A tryptophan on a β-strand, flanked by other aromatic side chains, is the most distinctive residue of this site on a DUF1259 domain-containing protein from unclassified Gemmatimonadota. The binder is a helical miniprotein of 68 residues. Every structure and binding outcome described here is computed, and none has been measured.

Target sequence: MTRHRGDVFRTLGLPGRPQGNVAQVSSVLVPGTVTMHGAVLTPALAYGSPINMQMVGPDRTVATGNLAVLGPKVDPVLDTLAAHGITATAAHSHPIGESPTIYYIHFWADGTRADVTHGLRAALDAGR

Starting binder: MSRREEVREALLEAFEEIKRDHDLDEDGELLAKSFLAFLMEAAEENPDVSAEDFAELFRAQVEFYLGQ

Modelled complex:
């Protein structure tokens, strides 16, 4: 299973790290600075977009996480996820007083490693 | 124990472990609960993914927001 982590990182074009049996990559899709009640947030606290991947069979990968995006990116991201067969929940903001408002799109992908990583790369691009 | 209860128990156990190992503020708890609810829905539509796999995915997600 560990030899597949390197291929995931290369396909997504992101640095990644293992988390137990899960390969995790992340990206910041929101440009600029996000604040909450006057405090500057860091991506790891509020608006990073983590993707968690796990091999569950010989050529089967599941992936889940959040895509954290600004409002105008919600529809493009949902459309891209759907075009790649990736299940997503309705986007929502958390009522935590952040500025600008951040929307979180939960997703679940299941497929070959190549298909999952290709679809998620496209969704990340759409959310930038 | 039903499949739904098995997954729920595994996710709640992972959440309690995270709370013991880290300080979660109110926003961190809200984000974790939101993702837990999503994974419960994913588990119903993906019956052949183990409860342990869901718990590992949950832990990785929440620890990202804690800076782990």
């Amino acid at each position: 299973m560990t030899r597949h982590r390197g291929d995931v990182f290369r396909t997504l074009g992101l640095p990644g790290r293992p988390q137990g049996n899960v390969a995790q990559v992340s990206s910041v899709l929101v440009p600029g600075t996000v604040t909450m009640h006057g405090a500057v947030l860091t991506p790891a606290l509020a608006y990073g977009s983590p993707i968690n991947m796990q091999m569950v069979g010989p050529d089967r990968t599941v992936a889940t996480g959040n895509l954290a995006v600004l409002g105008p990116k919600v529809d493009p991201v949902l459309d891209t996820l759907a075009a790649h067969g990736i299940t997503a929940t309705a986007a929502h903001s958390h009522p935590i007083g952040e500025s600008p408002t951040i929307y979180y799109i939960h997703f679940w992908a299941d497929g070959t490693r190549a298909d999952v990583t290709h679809g998620l790369r496209a969704a990340l691009d759409a959310g930038r | 124990m039903s499949r739904r209860e098995e997954v729920r128990e595994a996710l709640l156990e992972a959440f309690e472990e995270i709370k013991r190992d880290h300080d979660l503020d109110e926003d961190g708890e809200l984000l974790a609960k939101s993702f837990l609810a999503f994974l419960m829905e994913a588990a119903e539509e993906n019956p052949d993914v183990s409860a342990e796999d869901f718990a590992e995915l949950f832990r990785a997600q929440v620890e990202f927001y804690l800076g782990q």

That tryptophan is target W108. At the start, binder F38, L39, A42, N46, V49, F54 and L57 gather around it, drawn from helix 2, helix 3 and the loop between them. Each mutant is made from the best design so far and compared with it.

N46H, in the binder's loop, is predicted to be deleterious. The asparagine rests against target W108 and hydrogen-bonds to it. With the bulkier histidine there is no reliable model of the complex, so the cause is unclear.

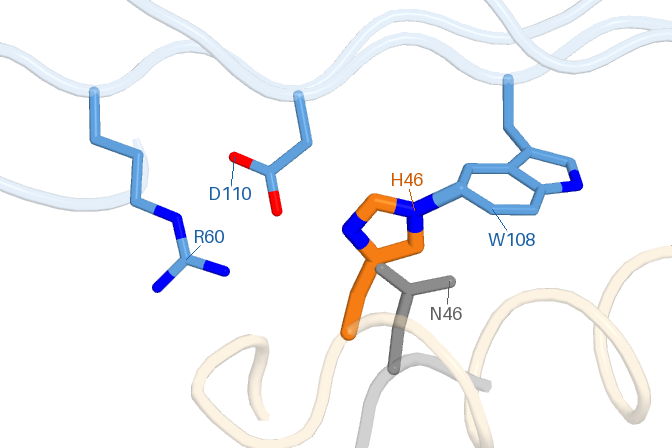
N46H beside target R60, W108 and D110, with the old side chain gray, the new one orange and target residues blue. Here and below, any dashes link polar atoms that lie close in one sampled model; a bond that most other predictions lack is treated as absent in the text.

F64Y, in helix 3, is a much poorer predicted binder. The phenylalanine lies against target Q24, S26, G48 and P50. Tyrosine adds only a hydroxyl, yet the mutant finds no dependable placement, leaving no contacts to explain the drop.

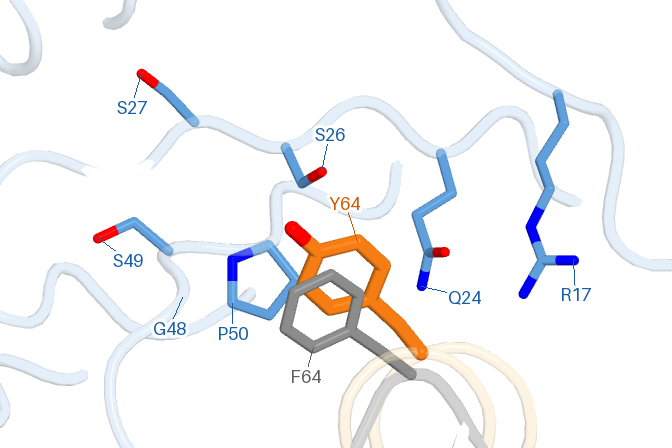
F64Y with target Q24, S26, G48 and P50.

S34R/F54W is predicted to be deleterious. Binder S34 in helix 2 hydrogen-bonds to target H106, and binder F54 in helix 3 touches target W108. Both replacements are larger and may crowd the interface, but the docking is too uncertain to blame either.

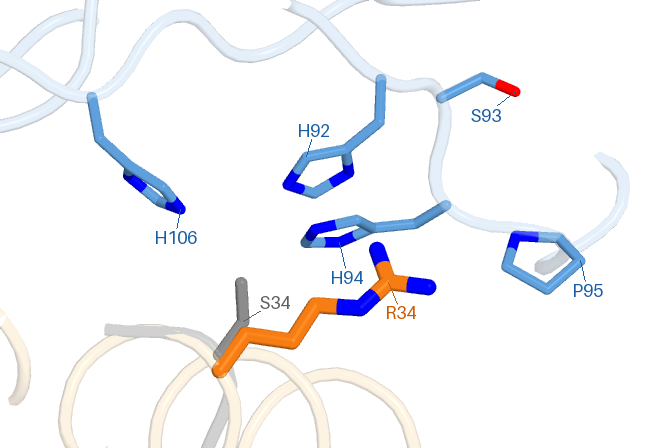
S34R near target H92, H94 and H106.

E56K, in helix 3, gives a poorer predicted binder. The glutamate hydrogen-bonds to target N21 and Q54. Lysine reverses the charge and cannot accept hydrogen bonds, a plausible cost, though its own contacts cannot be modelled with confidence.

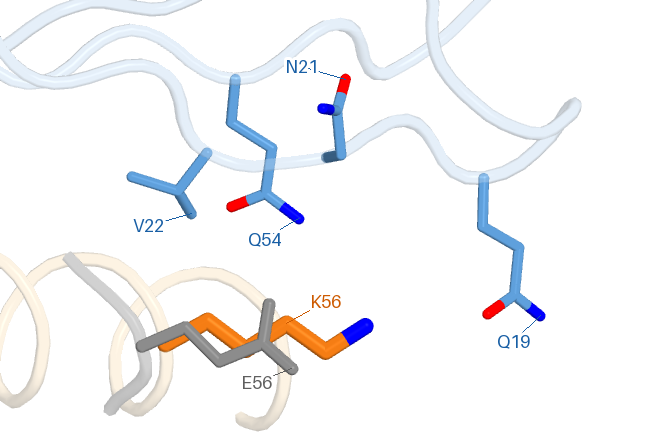
E56K among target Q19, N21, V22 and Q54.

E56D is predicted to be beneficial and becomes the best design so far. Aspartate keeps the hydrogen bond to target N21 and gives up the one to Q54. The contacts alone do not explain the gain, but a shorter, less flexible acid may suit this spot.

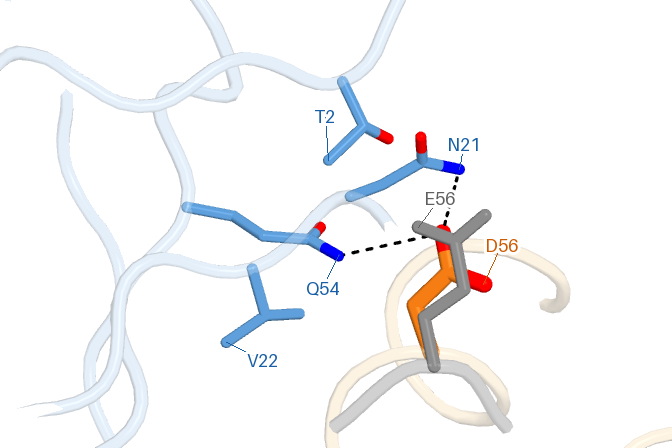
E56D next to target N21, V22 and Q54.

D27R/A42L, both in helix 2, is a better predicted binder, and both substitutions are carried forward. Binder D27 only grazes target H94 and I96. Arginine reaches target M36, A46 and I96, hydrogen-bonds to Y104 and the A46 backbone, and forms a salt bridge with E98. Leucine offers target W108 more nonpolar surface than alanine. Either substitution could account for the gain.

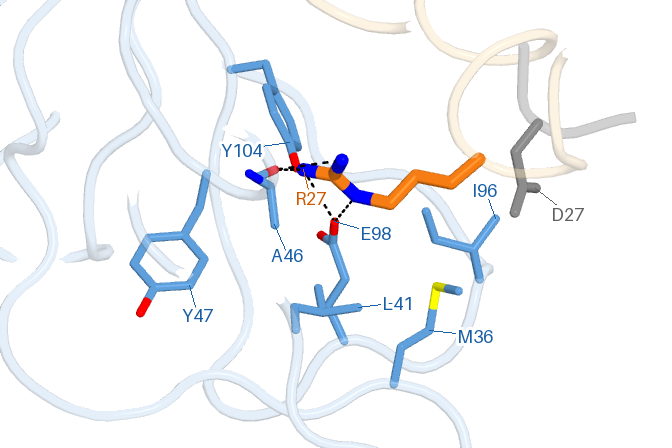
D27R with target M36, A46, I96, E98 and Y104.

L42M/F64Y is predicted to be beneficial, and the pair is kept. Methionine stays on target W108 and extends to T87. Tyrosine covers much the same patch as phenylalanine, without target L45, while binder Q61 gains a hydrogen bond to target N66. F64Y alone fared badly in the starting design, so its effect may depend on the surrounding sequence, or methionine may supply the benefit.

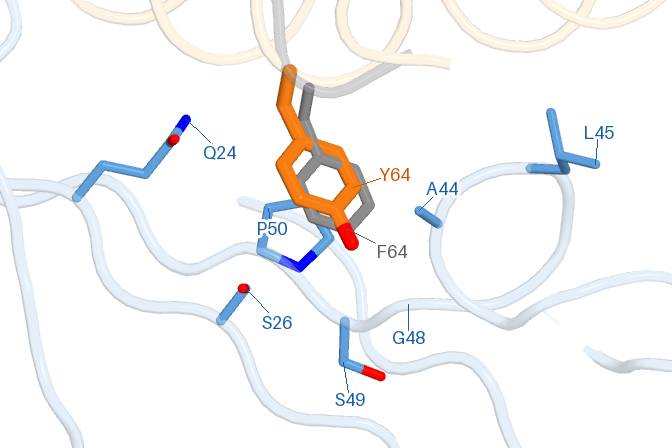
F64Y against target Q24, S26, L45, G48 and P50.

G67E, near the binder's C-terminus, is predicted to be neutral and is not kept. Glycine has no lasting contact, whereas glutamate makes a salt bridge with target R17 and a hydrogen bond to Q19. Polar contacts on a flexible tail may barely repay the cost of ordering it and displacing water.

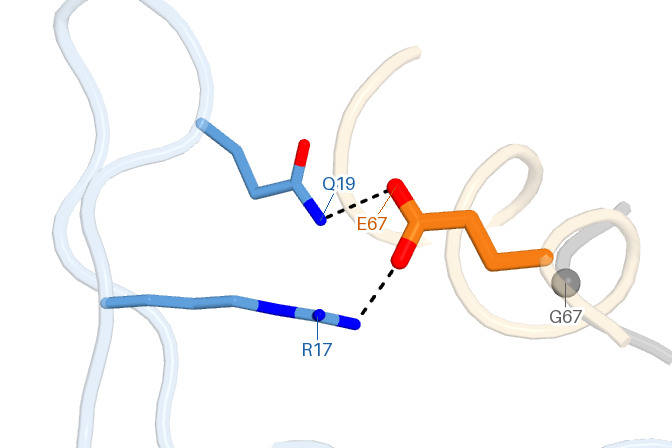
G67E facing target R17 and Q19.

R27V/L57E is predicted to be strongly deleterious. Valine cannot make the arginine's hydrogen bonds to the backbone of target L45 and A46. Glutamate puts a charge where binder L57, in helix 3, nestles among target V22, N52, T64 and W108. The binder docks differently, with V27 against target T117, L120 and R121 and E57 against target L12, suggesting that the original fit is no longer favorable.

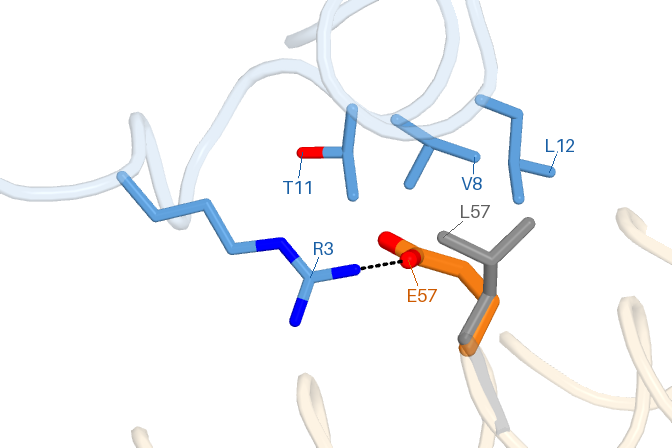
L57E with target R3, V8, T11 and L12.

F38D/Q68K is a much poorer predicted binder. The helix 2 phenylalanine sits against target T89, H106, F107 and W108. Aspartate keeps T89 and hydrogen-bonds to H106, but leaves the other two, and binder S34 loses its bond to H106. At the binder's tail, residue 68 trades target A44 and L45 for a backbone hydrogen bond to Q19. Replacing an enclosed ring with a charge is the likelier cost, though it is not tested alone.

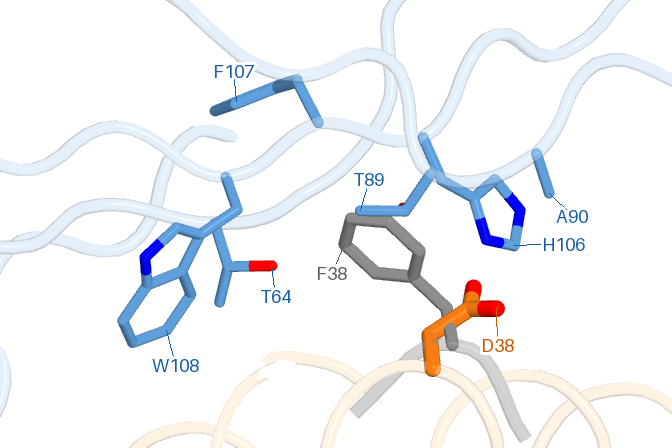
F38D beside target T89, H106, F107 and W108.

L30A/F38K, both in helix 2, is predicted to be deleterious. Binder L30 only brushes target H94 and I96, and alanine has no stable contact. Lysine retains just target H106 from the phenylalanine's partners, and binder R27 comes away from target A46 and I96. Neither charge seems to replace the aromatic ring at position 38.

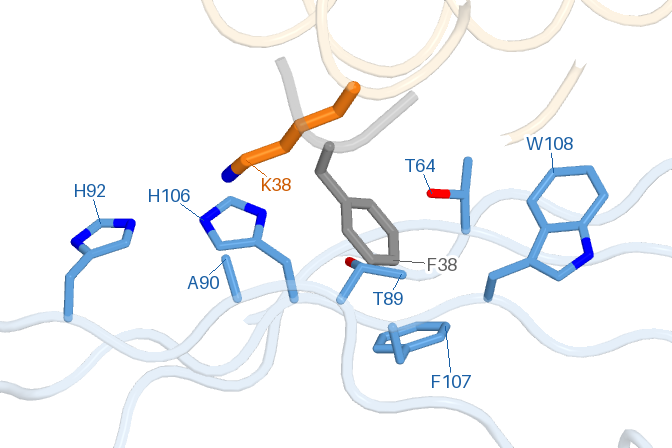
F38K near target T89, H92, H106 and W108.

D56Y yields a poorer predicted binder. In the current model, aspartate makes only glancing contact with target N21, V22 and Q54. Tyrosine leans on N21, while binder Q68 loses touch with target L45. A large ring seems to offer little on this mostly polar patch.

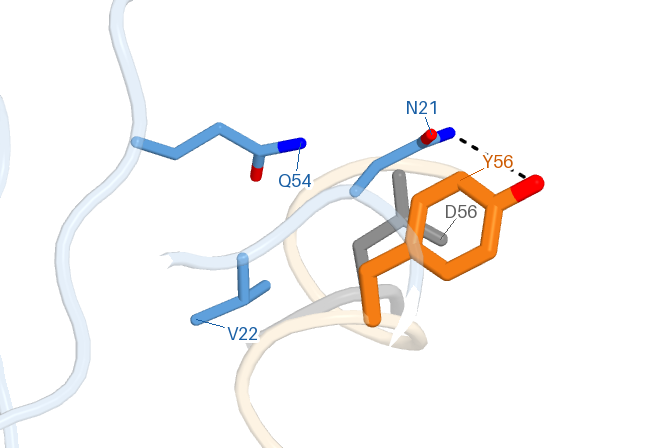
D56Y alongside target N21, V22 and Q54.

R27F/F38M is predicted to be strongly deleterious. Phenylalanine cannot donate the hydrogen bonds that binder R27 makes to the target backbone, and methionine lacks the flat ring that binder F38 sets against target H106, F107 and W108. No credible complex emerges, so the two effects cannot be separated.

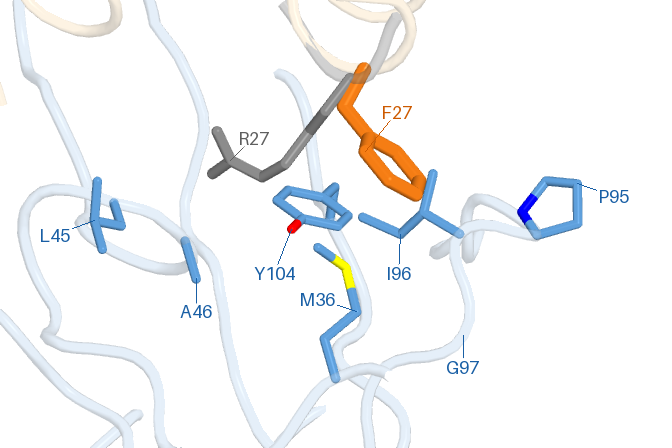
R27F with target M36, L45, A46, I96 and Y104.

N46H/E63L is a better predicted binder and becomes the best design so far. Binder N46 at this stage only touches target W108, whereas histidine contacts and hydrogen-bonds to both W108 and D110. In helix 3, leucine replaces a hydrogen bond to target Q19 with packing. Binder D53 also switches from target Q54 to a salt bridge with R3. Since N46H alone was unfavorable earlier, the gain may depend on E63L or on the intervening substitutions.

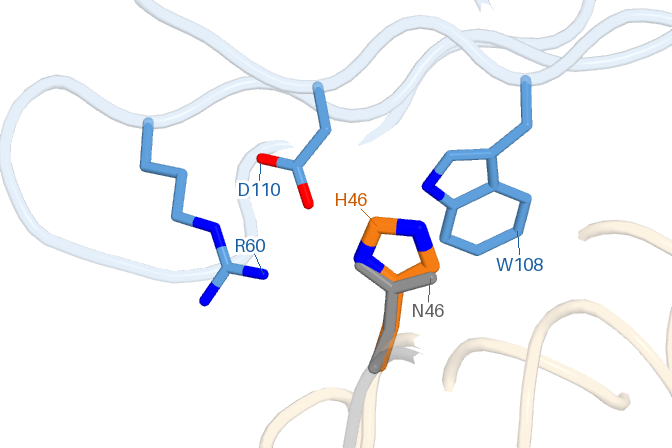
N46H next to target R60, W108 and D110.

V49S, in the binder's loop, is predicted to be deleterious. Valine presses on target W108, but the smaller, polar serine hardly reaches W108 or V62. Binder H46 loses both hydrogen bonds, and binder D53 loses its salt bridge. The valine probably helps position the loop as well as covering the tryptophan.

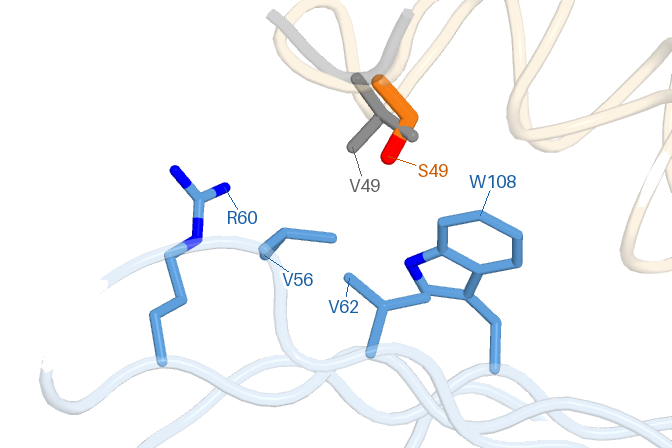
V49S with target V56, R60, V62 and W108.

L57S/Y64F is a much poorer predicted binder. Serine is too small to fill the leucine's place among target V22, N52, T64 and W108. Phenylalanine lacks the hydroxyl of binder Y64, which now hydrogen-bonds to the backbone of target A44. The complex cannot be placed reliably, but earlier designs dock with F64, making the leucine the likelier loss.

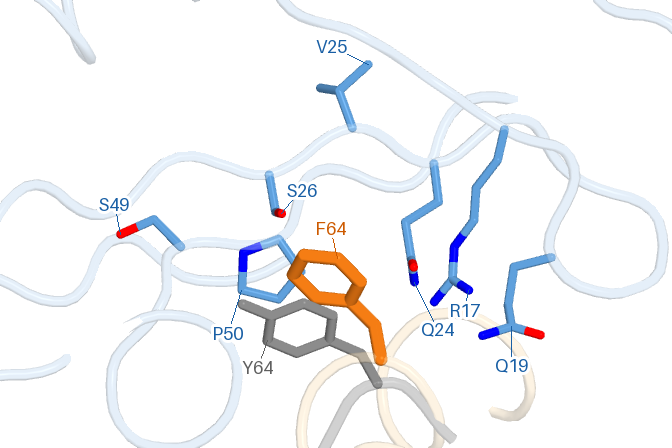
Y64F near target Q24, S26, S49 and P50.

L30K/E52L is predicted to be neutral, leaving the best design so far unchanged. Binder residue 30 shifts its contact from target H94 to I96, and binder residue 52, in helix 3, has no persistent target contact as either glutamate or leucine. Both positions appear peripheral.

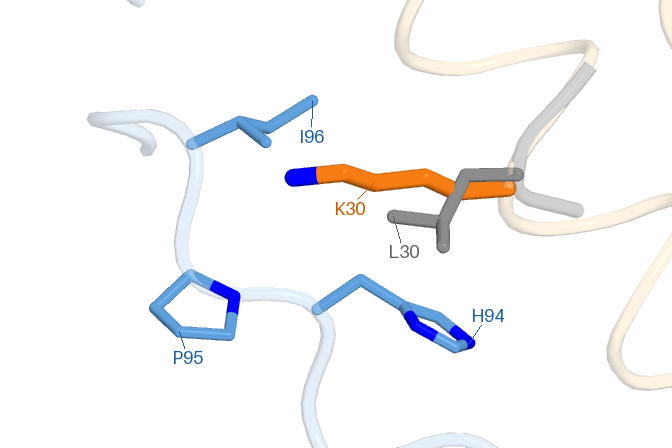
L30K beside target H94, P95 and I96.

R27V/H46F is predicted to be strongly deleterious. Valine cannot reproduce the arginine's salt bridge with target E98 or its bond to the A46 backbone. Phenylalanine cannot make the histidine's hydrogen bonds to target W108 and D110. Losing polar anchors at both ends of helix 2 may be why no convincing docking remains.

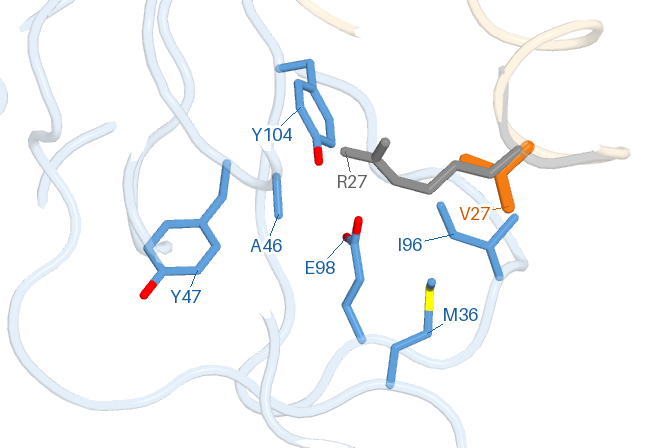
R27V with target M36, A46, I96 and E98.

V49S/D56E is a poorer predicted binder. Serine again loosens the contact with target W108, and binder H46 and D53 lose the same polar links as with V49S alone. Glutamate only skims the area around target N21, to which aspartate hydrogen-bonds. V49S could explain the result by itself, although aspartate was also preferred earlier.

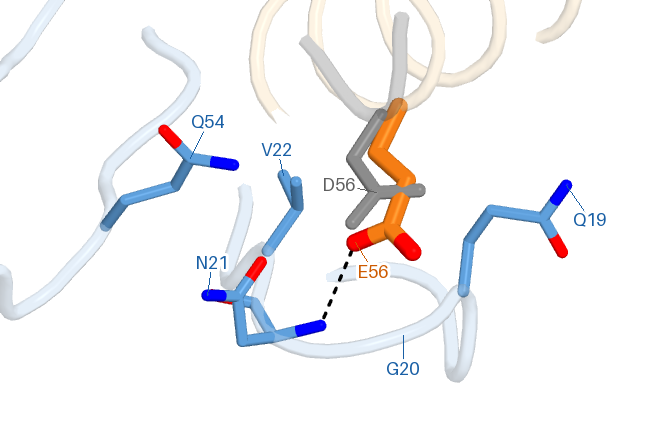
D56E among target Q19, N21, V22 and Q54.

The best design overall is the one produced by N46H/E63L, carrying D27R/A42M/N46H/E56D/E63L/F64Y relative to the start. It is a much better predicted binder than the starting design, with a confidently modelled interface.

Final binder: MSRREEVREALLEAFEEIKRDHDLDERGELLAKSFLAFLMEMAEEHPDVSAEDFADLFRAQVLYYLGQ

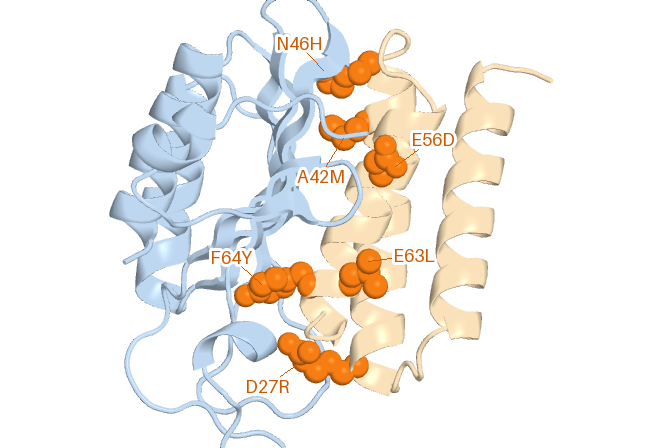
The whole final complex, with the target pale blue, the binder pale orange and side chains that differ from the start as orange spheres.

The predictions favor a nonpolar cluster around target W108: an aromatic ring at binder position 38, valine at 49 and leucine at 57, joined by M42 and the original L39 and F54. Around it they favor arginine at binder position 27, reaching target E98 and the A46 backbone, and a short acid at 56 for target N21. Binder H46, bridging target W108 and D110, and Y64, lying over target P50, belong to the favored design, but each succeeds only alongside other substitutions.

Designs are predicted to suffer when they put charged or small polar side chains into that cluster, a nonpolar residue at binder position 27, or lysine or tyrosine at 56. Of these, only the results at 49 and 56 rest on single substitutions. Changes at the binder's periphery, such as L30K/E52L or a new salt bridge from position 67, bring little predicted gain.